# Nanobody mutants against RodA

The target is the rod shape-determining protein RodA from Neisseriaceae.

Target sequence: MLIEENKTDETLSLTAYRAGAIEAGGKTYTAPIIWRNGKIEAMNVQTPSELTAADLFQTTSESDSLPEVIIIGTGEKQKFLHPKIAAELAAQGIGLECMNTASACRTLVLLQGEGRSVWAWLWV

Starting nanobody, numbered sequentially along its chain: EVQLLESGGGLVQPGGSLRLSCAASGFSISFYVMSWVRQAPGKGPEWVSGITLILGNAYYADSVKGRFTISRDNSKNTLYLQMNSLRAEDTAVYYCARRDPGSKTPGFHYRGQGTLVTVSS

Backbone model:
Amino acid sequence: MLIEENKTDETLSLTAYRAGAIEAGGKTYTAPIIWRNGKIEAMNVQTPSELTAADLFQTTSESDSLPEVIIIGTGEKQKFLHPKIAAELAAQGIGLECMNTASACRTLVLLQGEGRSVWAWLWV
Amino acid sequence: EVQLLESGGGLVQPGGSLRLSCAASGFSISFYVMSWVRQAPGKGPEWVSGITLILGNAYYADSVKGRFTISRDNSKNTLYLQMNSLRAEDTAVYYCARRDPGSKTPGFHYRGQGTLVTVSS
Repeated sequence: MLIEENKTDETLSLTAYRAGAIEAGGKTYTAPIIWRNGKIEAMNVQTPSELTAADLFQTTSESDSLPEVIIIGTGEKQKFLHPKIAAELAAQGIGLECMNTASACRTLVLLQGEGRSVWAWLWV
Repeated sequence: EVQLLESGGGLVQPGGSLRLSCAASGFSISFYVMSWVRQAPGKGPEWVSGITLILGNAYYADSVKGRFTISRDNSKNTLYLQMNSLRAEDTAVYYCARRDPGSKTPGFHYRGQGTLVTVSS
């Protein structure tokens, strides 16, 4: 048995990914999602190439901690973001890691399981 | 206890090179975004370069892009900054730095004592 017990109903967990779908919290998501602060949010950015540094900070509450790292899952194939975005985050001490969504989901689960502070933007 | 110890600074002529080192202890640099930050006399801190934890991608401020190279040696738990084509405006105390996980404030929360780089003709 894993250390995390019967708290999964109150703690959102990502349980599966396949092309075009993410399963988390007992739901299936077929549209792009934002994972942060234990919640899933709808995304107002339709493609990874449209993402800006401002989008990554836009919904942060003053009461929420900032993450150590932001993971971008760009879909089945890795796509590249403008390097300026990563540089803007790095200047604030925040890492930006861009990868395909399968890898992003695995990385997110690993970091969450280690208690690390991570946000994710995931295109299915 | 987190400790960071910078070294390798010194006096160098414009166009010269230096390599800075940052020995880390109390944590593994492979698990954190690591950065170099500099502070020139009478100025606020300026982010210079960073390296990401997962993919190890390097990023640079526009002022140093193409001249500086950040790297790390995980087996020695050491971060490096290779500085080439140095200019007078690169004169500063250089710190290696990382963020405190879970902090609500942006920026860097741990740094060492710094190493002085002076570029003078």

The structures and binding effects described here may be plausible, but all are computed rather than measured.

## The three CDR loops

What happens with I to L at position 54 and K to S at position 104, where I54 touches target E97 and T107, and K104 touches target S63? The calculation disfavors this mutant, so the starting nanobody remains the working design. No reliable model of the complex emerges, and neither mutation can be blamed alone.

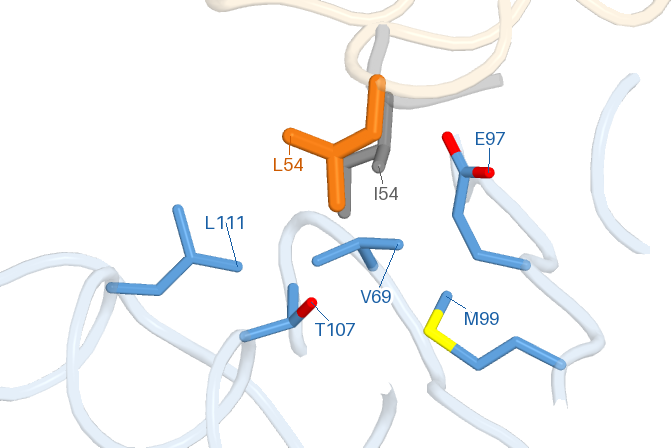
I to L at position 54, with the old side chain gray, the new one orange, and target residues including E97 and T107 blue. The close-ups each come from a single predicted structure, whose polar contacts are dashed; the discussion ignores those that don't recur across predictions.

Does F to Q at position 31 matter, given that the backbone of F31 hydrogen-bonds to target R116? Predicted binding is about the same, and F31 stays. Glutamine keeps the backbone bond, which suggests the aromatic ring contributes little.

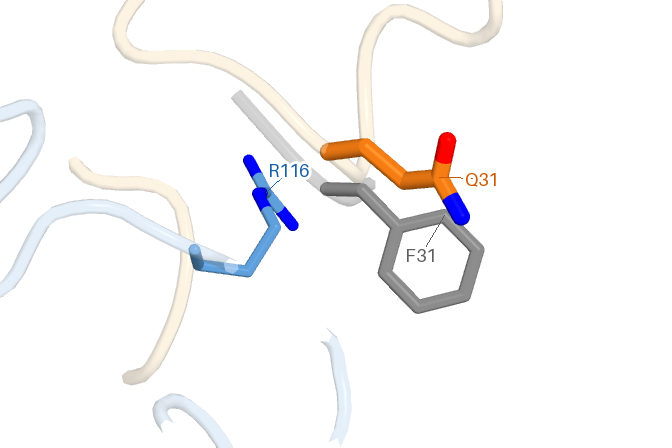
F to Q at position 31, beside target R116.

What about L to A at position 53 with K to R at position 104, where L53 contacts target V69 and E97, and K104 meets target S63? The calculation has no clear preference, and neither mutation is kept. A53 retains the backbone bond to E97 but loses V69, while R104 hydrogen-bonds to the S63 backbone. These effects may be small or may cancel.

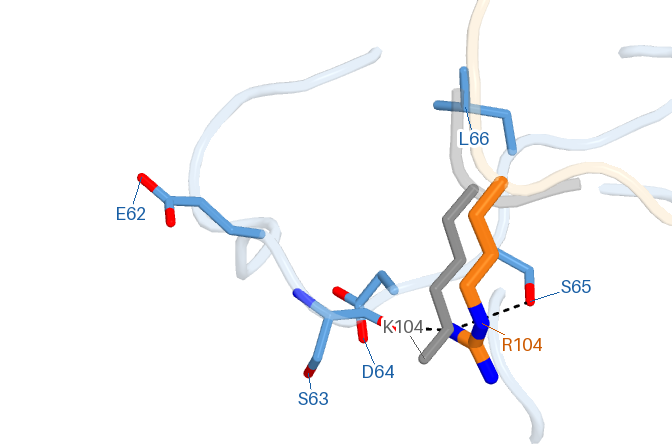
K to R at position 104, beside target residues E62 to L66.

R99 of the binder lies against target L66 and G93, so what does R to M at position 99 do? The mutant is expected to be a weaker binder and is set aside. Its placement is uncertain, but methionine may lack polar interactions available to arginine.

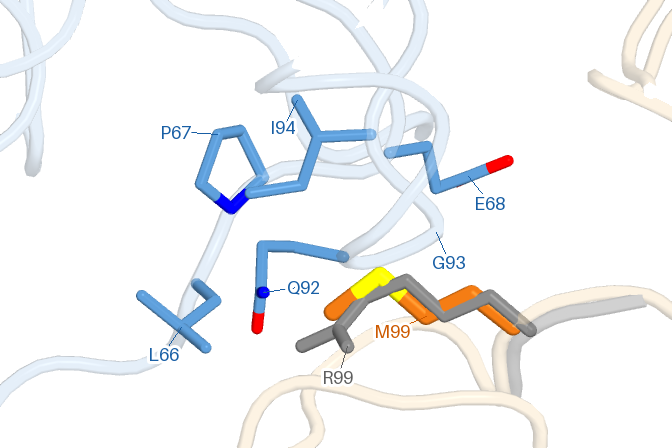
R to M at position 99, near target L66, E68 and G93.

How does I to D at position 54 fare, where I54 packs against target E97 and T107 and bonds to E97 through its backbone? It is strongly disfavored by the calculation. The new contacts cannot be trusted, though a carboxylate would plausibly repel E97 and give up nonpolar packing.

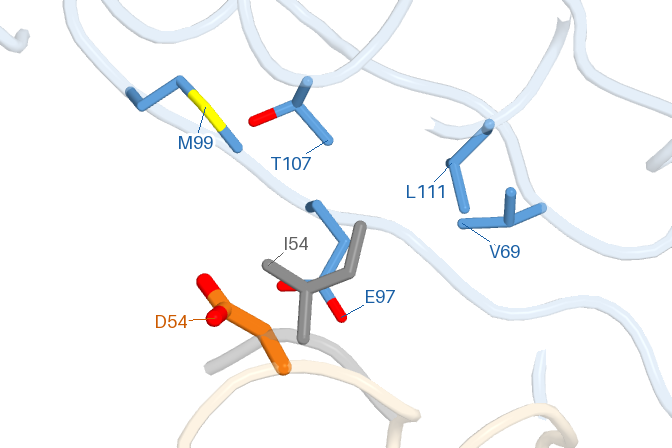
I to D at position 54, near target E97 and T107.

What follows from F to W at position 108, whose ring rests on target A91 and G93? A weaker binder is expected, so F108 stays. The model settles on no dependable arrangement; perhaps the larger ring fits poorly so close to the target backbone.

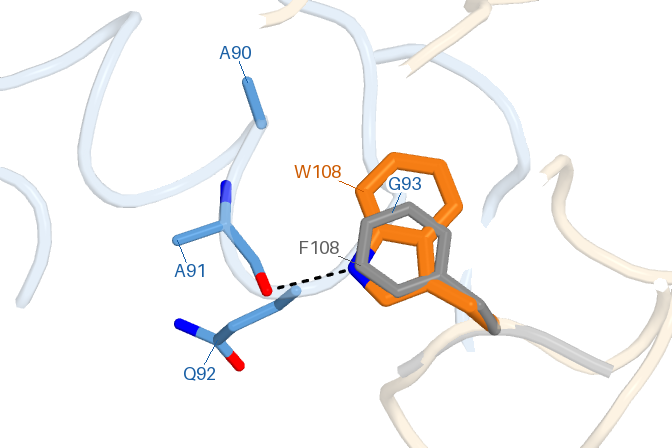
F to W at position 108, beside target A90 to G93.

And V to L at position 33, where valine only grazes target E68, G93, I94 and G95? This mutant is favored by the calculation and becomes the working design. L33 packs against target A90 and G95, probably because its longer side chain fills space beside these small residues.

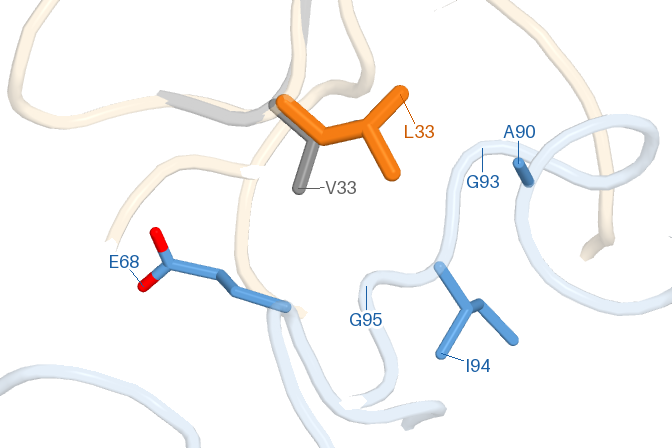
V to L at position 33, near target A90 and G95.

## CDR1 and CDR3

What if L to V at position 33 comes with T to R at position 105, where L33 meets target A90 and G95, and T105 brushes target L66? The calculation strongly disfavors the pair, and the working design keeps L33 and T105. V33 again makes only glancing contact, and R105 hardly reaches L66. Lost leucine packing likely explains part of the drop, though arginine may add its own cost.

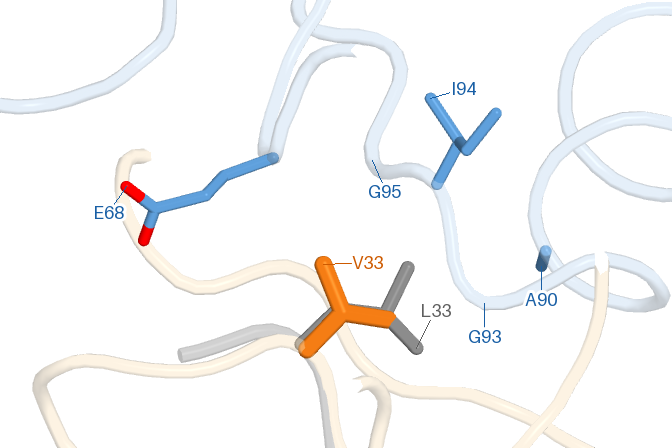
L to V at position 33, near target A90 and G95.

How does F to P at position 31 play out, at the backbone link to target R116? The mutant is expected to bind more weakly and is dropped. The link survives and binder L33 gains target I94, but binder L53 loses target V69 and binder Y59 loses target A87. Proline's rigidity may shift how the loops sit.

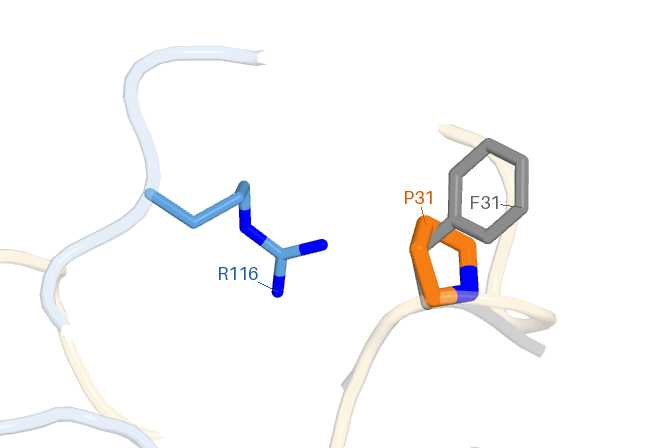
F to P at position 31, beside target R116.

What comes of R to W at position 99, replacing the arginine against target L66 and G93? A much weaker binder is expected, and R99 stays. No convincing complex is predicted. Together with the methionine result, this suggests that hydrophobic bulk cannot replace arginine's flexible, charged side chain.

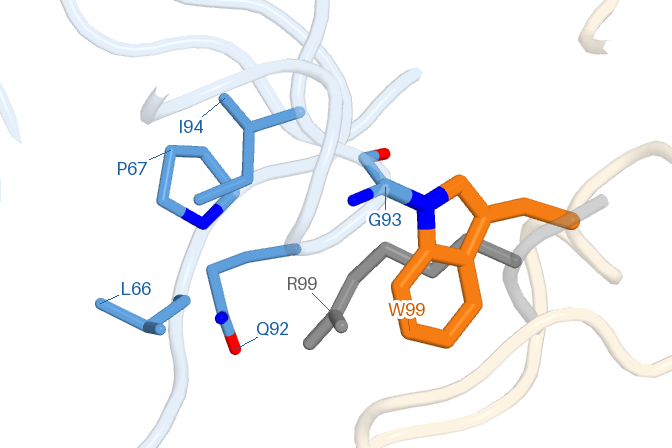
R to W at position 99, near target L66 and G93.

Does K to N at position 104 make a difference, where lysine leans on target S63? Expected binding is essentially unchanged, so K104 remains. N104 hydrogen-bonds to target S65, and binder L33 picks up target I94. Position 104 seems to accept several polar side chains.

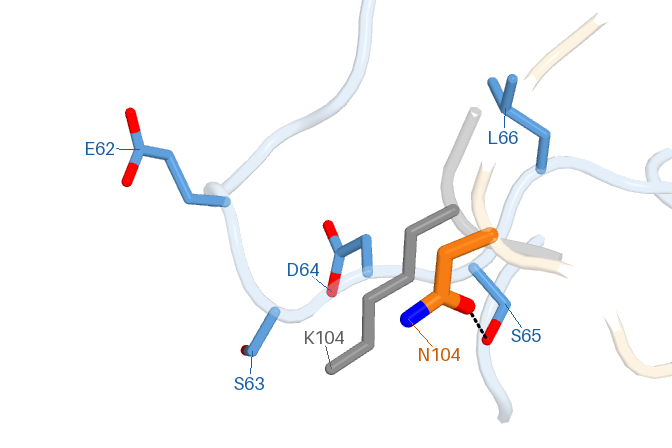
K to N at position 104, near target S63 and S65.

What is the effect of F to D at position 31, where the binder's backbone meets target R116? The calculation favors it, and D31 joins L33 in the working design. The bond to R116 persists, binder L33 gains target I94, and binder R99 hydrogen-bonds to the backbone of target L66 and P67. Binder G102 and S103 lose their bonds to target S65 and L66. Since neutral glutamine makes little difference here, attraction to the positive R116 is a reasonable inference, although no salt bridge is modelled.

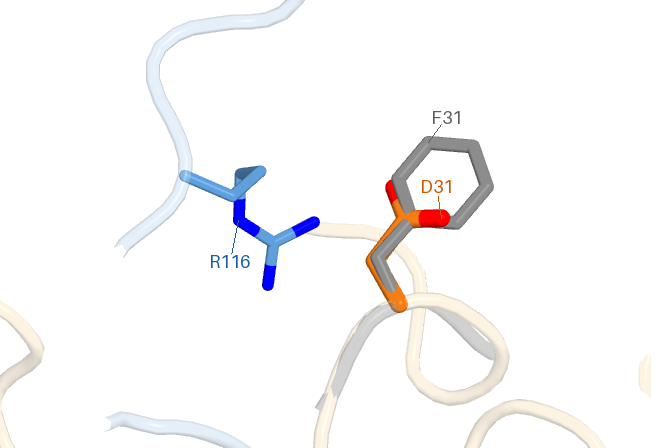
F to D at position 31, beside target R116.

## The loops facing target A90 to E97

How does L to I at both positions 33 and 53 compare, when L33 touches target A90, G93 and I94, and L53 touches target V69 and E97? The mutant is strongly disfavored by the calculation and is not kept. Its contacts are unresolved. Branching nearer the backbone may spoil the fit at either site.

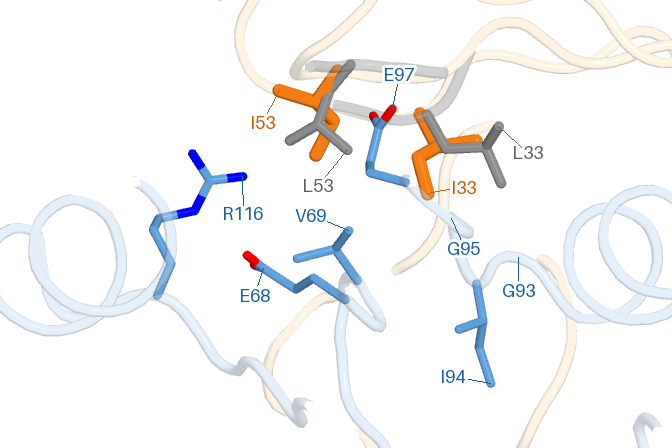
L to I at positions 33 and 53, near target V69, I94 and E97.

What does G to E at position 107 do, where glycine shares a backbone-to-backbone hydrogen bond with target Q92? It is expected to give a weaker binder, so G107 stays. E107 loses the bond and only skims Q92, although binder K104 gains contact with target S63. Glycine may allow a loop shape that glutamate resists.

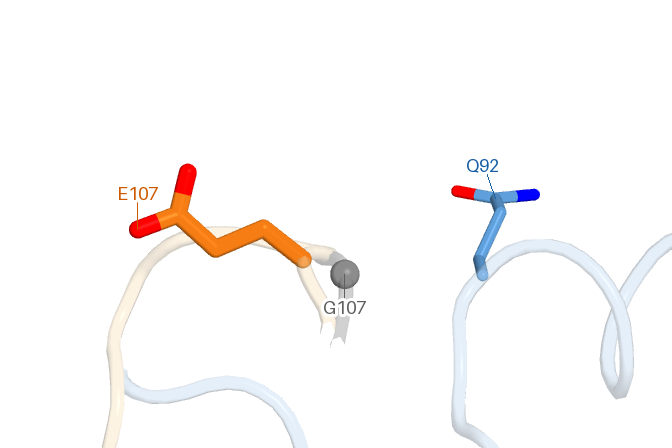
G to E at position 107, beside target Q92.

And L to Q at position 33, where leucine nestles against target A90, G93 and I94? The calculation disfavors this by a wide margin, leaving L33 in place. Q33 hydrogen-bonds to the backbone of target G93 and G95, and binder G102 and S103 regain their bonds. However, binder L53 loses target V69, and binder Y59 loses target P83 and A87. The added hydrogen bonds apparently do not repay the lost nonpolar packing.

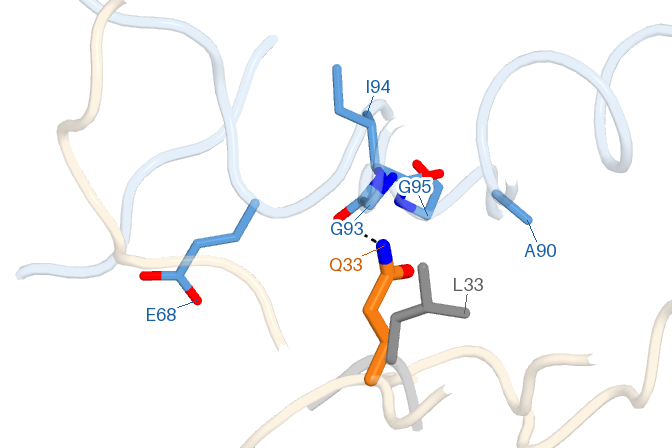
L to Q at position 33, near target G93 and G95.

What about L to H at position 33 with I to R at position 54, where L33 contacts target A90, G93 and I94, and I54 contacts target E97 and T107? This mutant is expected to be a far weaker binder and is discarded. It cannot be placed reliably on the target. Both mutations put polar groups where aliphatic ones pack, and either could be responsible.

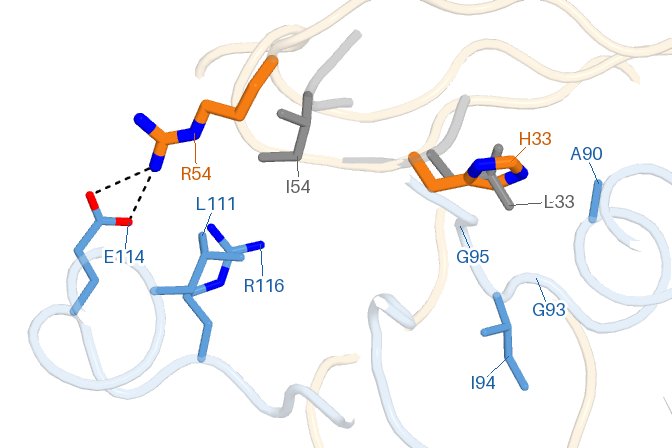
L to H at position 33 and I to R at position 54, with target A90, I94, L111 and R116.

What results from P to G at position 106 with F to Y at position 108, where P106 rests on target L66 and Q92, and F108 on target A91 and G93? The pair is favored by the calculation and enters the working design. G106 makes only faint contact. Y108 keeps G93 and hydrogen-bonds to the backbone of target A90, while binder R99 gains a bond to the G93 backbone. The new hydroxyl, a more flexible loop or both may account for the gain.

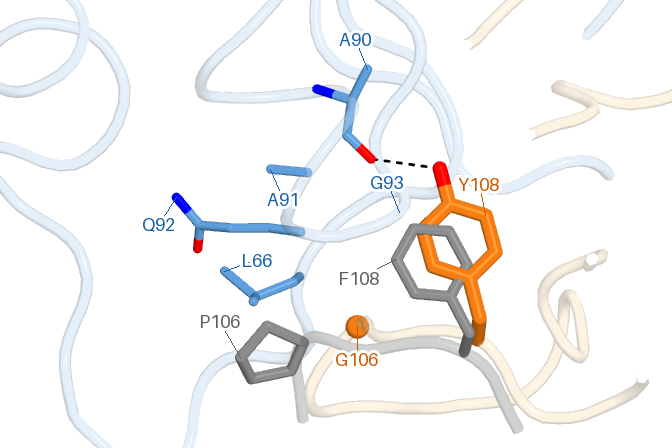
P to G at position 106 and F to Y at position 108, near target L66, A90 and G93.

## The whole interface

The best design overall carries L33, D31, G106 and Y108, and is expected to be a much stronger binder than the starting nanobody.

Its sequence: EVQLLESGGGLVQPGGSLRLSCAASGFSISDYLMSWVRQAPGKGPEWVSGITLILGNAYYADSVKGRFTISRDNSKNTLYLQMNSLRAEDTAVYYCARRDPGSKTGGYHYRGQGTLVTVSS

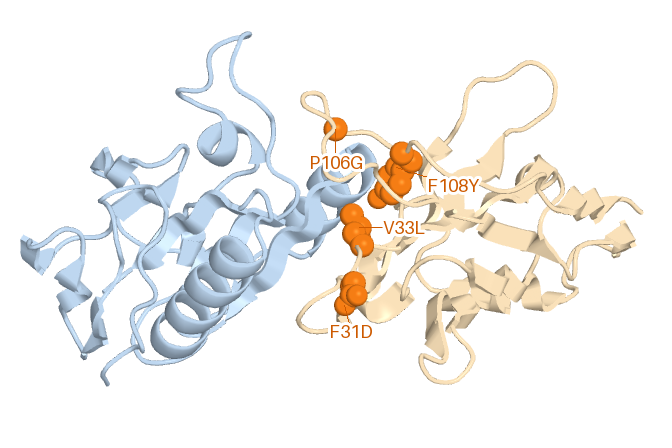
The final complex, with the target pale blue, the binder pale orange and the side chains that differ from the start as orange spheres.

What does this target want from a binder? The predictions favor nonpolar packing around the target's P83 to I94 stretch, supplied by binder L33 along with W47 and Y59, two residues left unvaried. At position 33, leucine is preferred to shorter valine or polar glutamine. In CDR2, binder T52 and the backbone of positions 53 to 55 hydrogen-bond to target E97, with isoleucine the preferred residue tried at 54.

In CDR3, the predictions favor arginine at 99 to reach the target backbone, glycine at 107 to pair with target Q92, and G106 together with Y108. In CDR1, they favor aspartate at 31, near target R116. Binder position 104 appears more permissive.

They argue against proline at 31, aspartate at 54, hydrophobic replacements at 99, glutamate at 107 and tryptophan at 108, and against trading the packing of L33 for extra hydrogen bonds.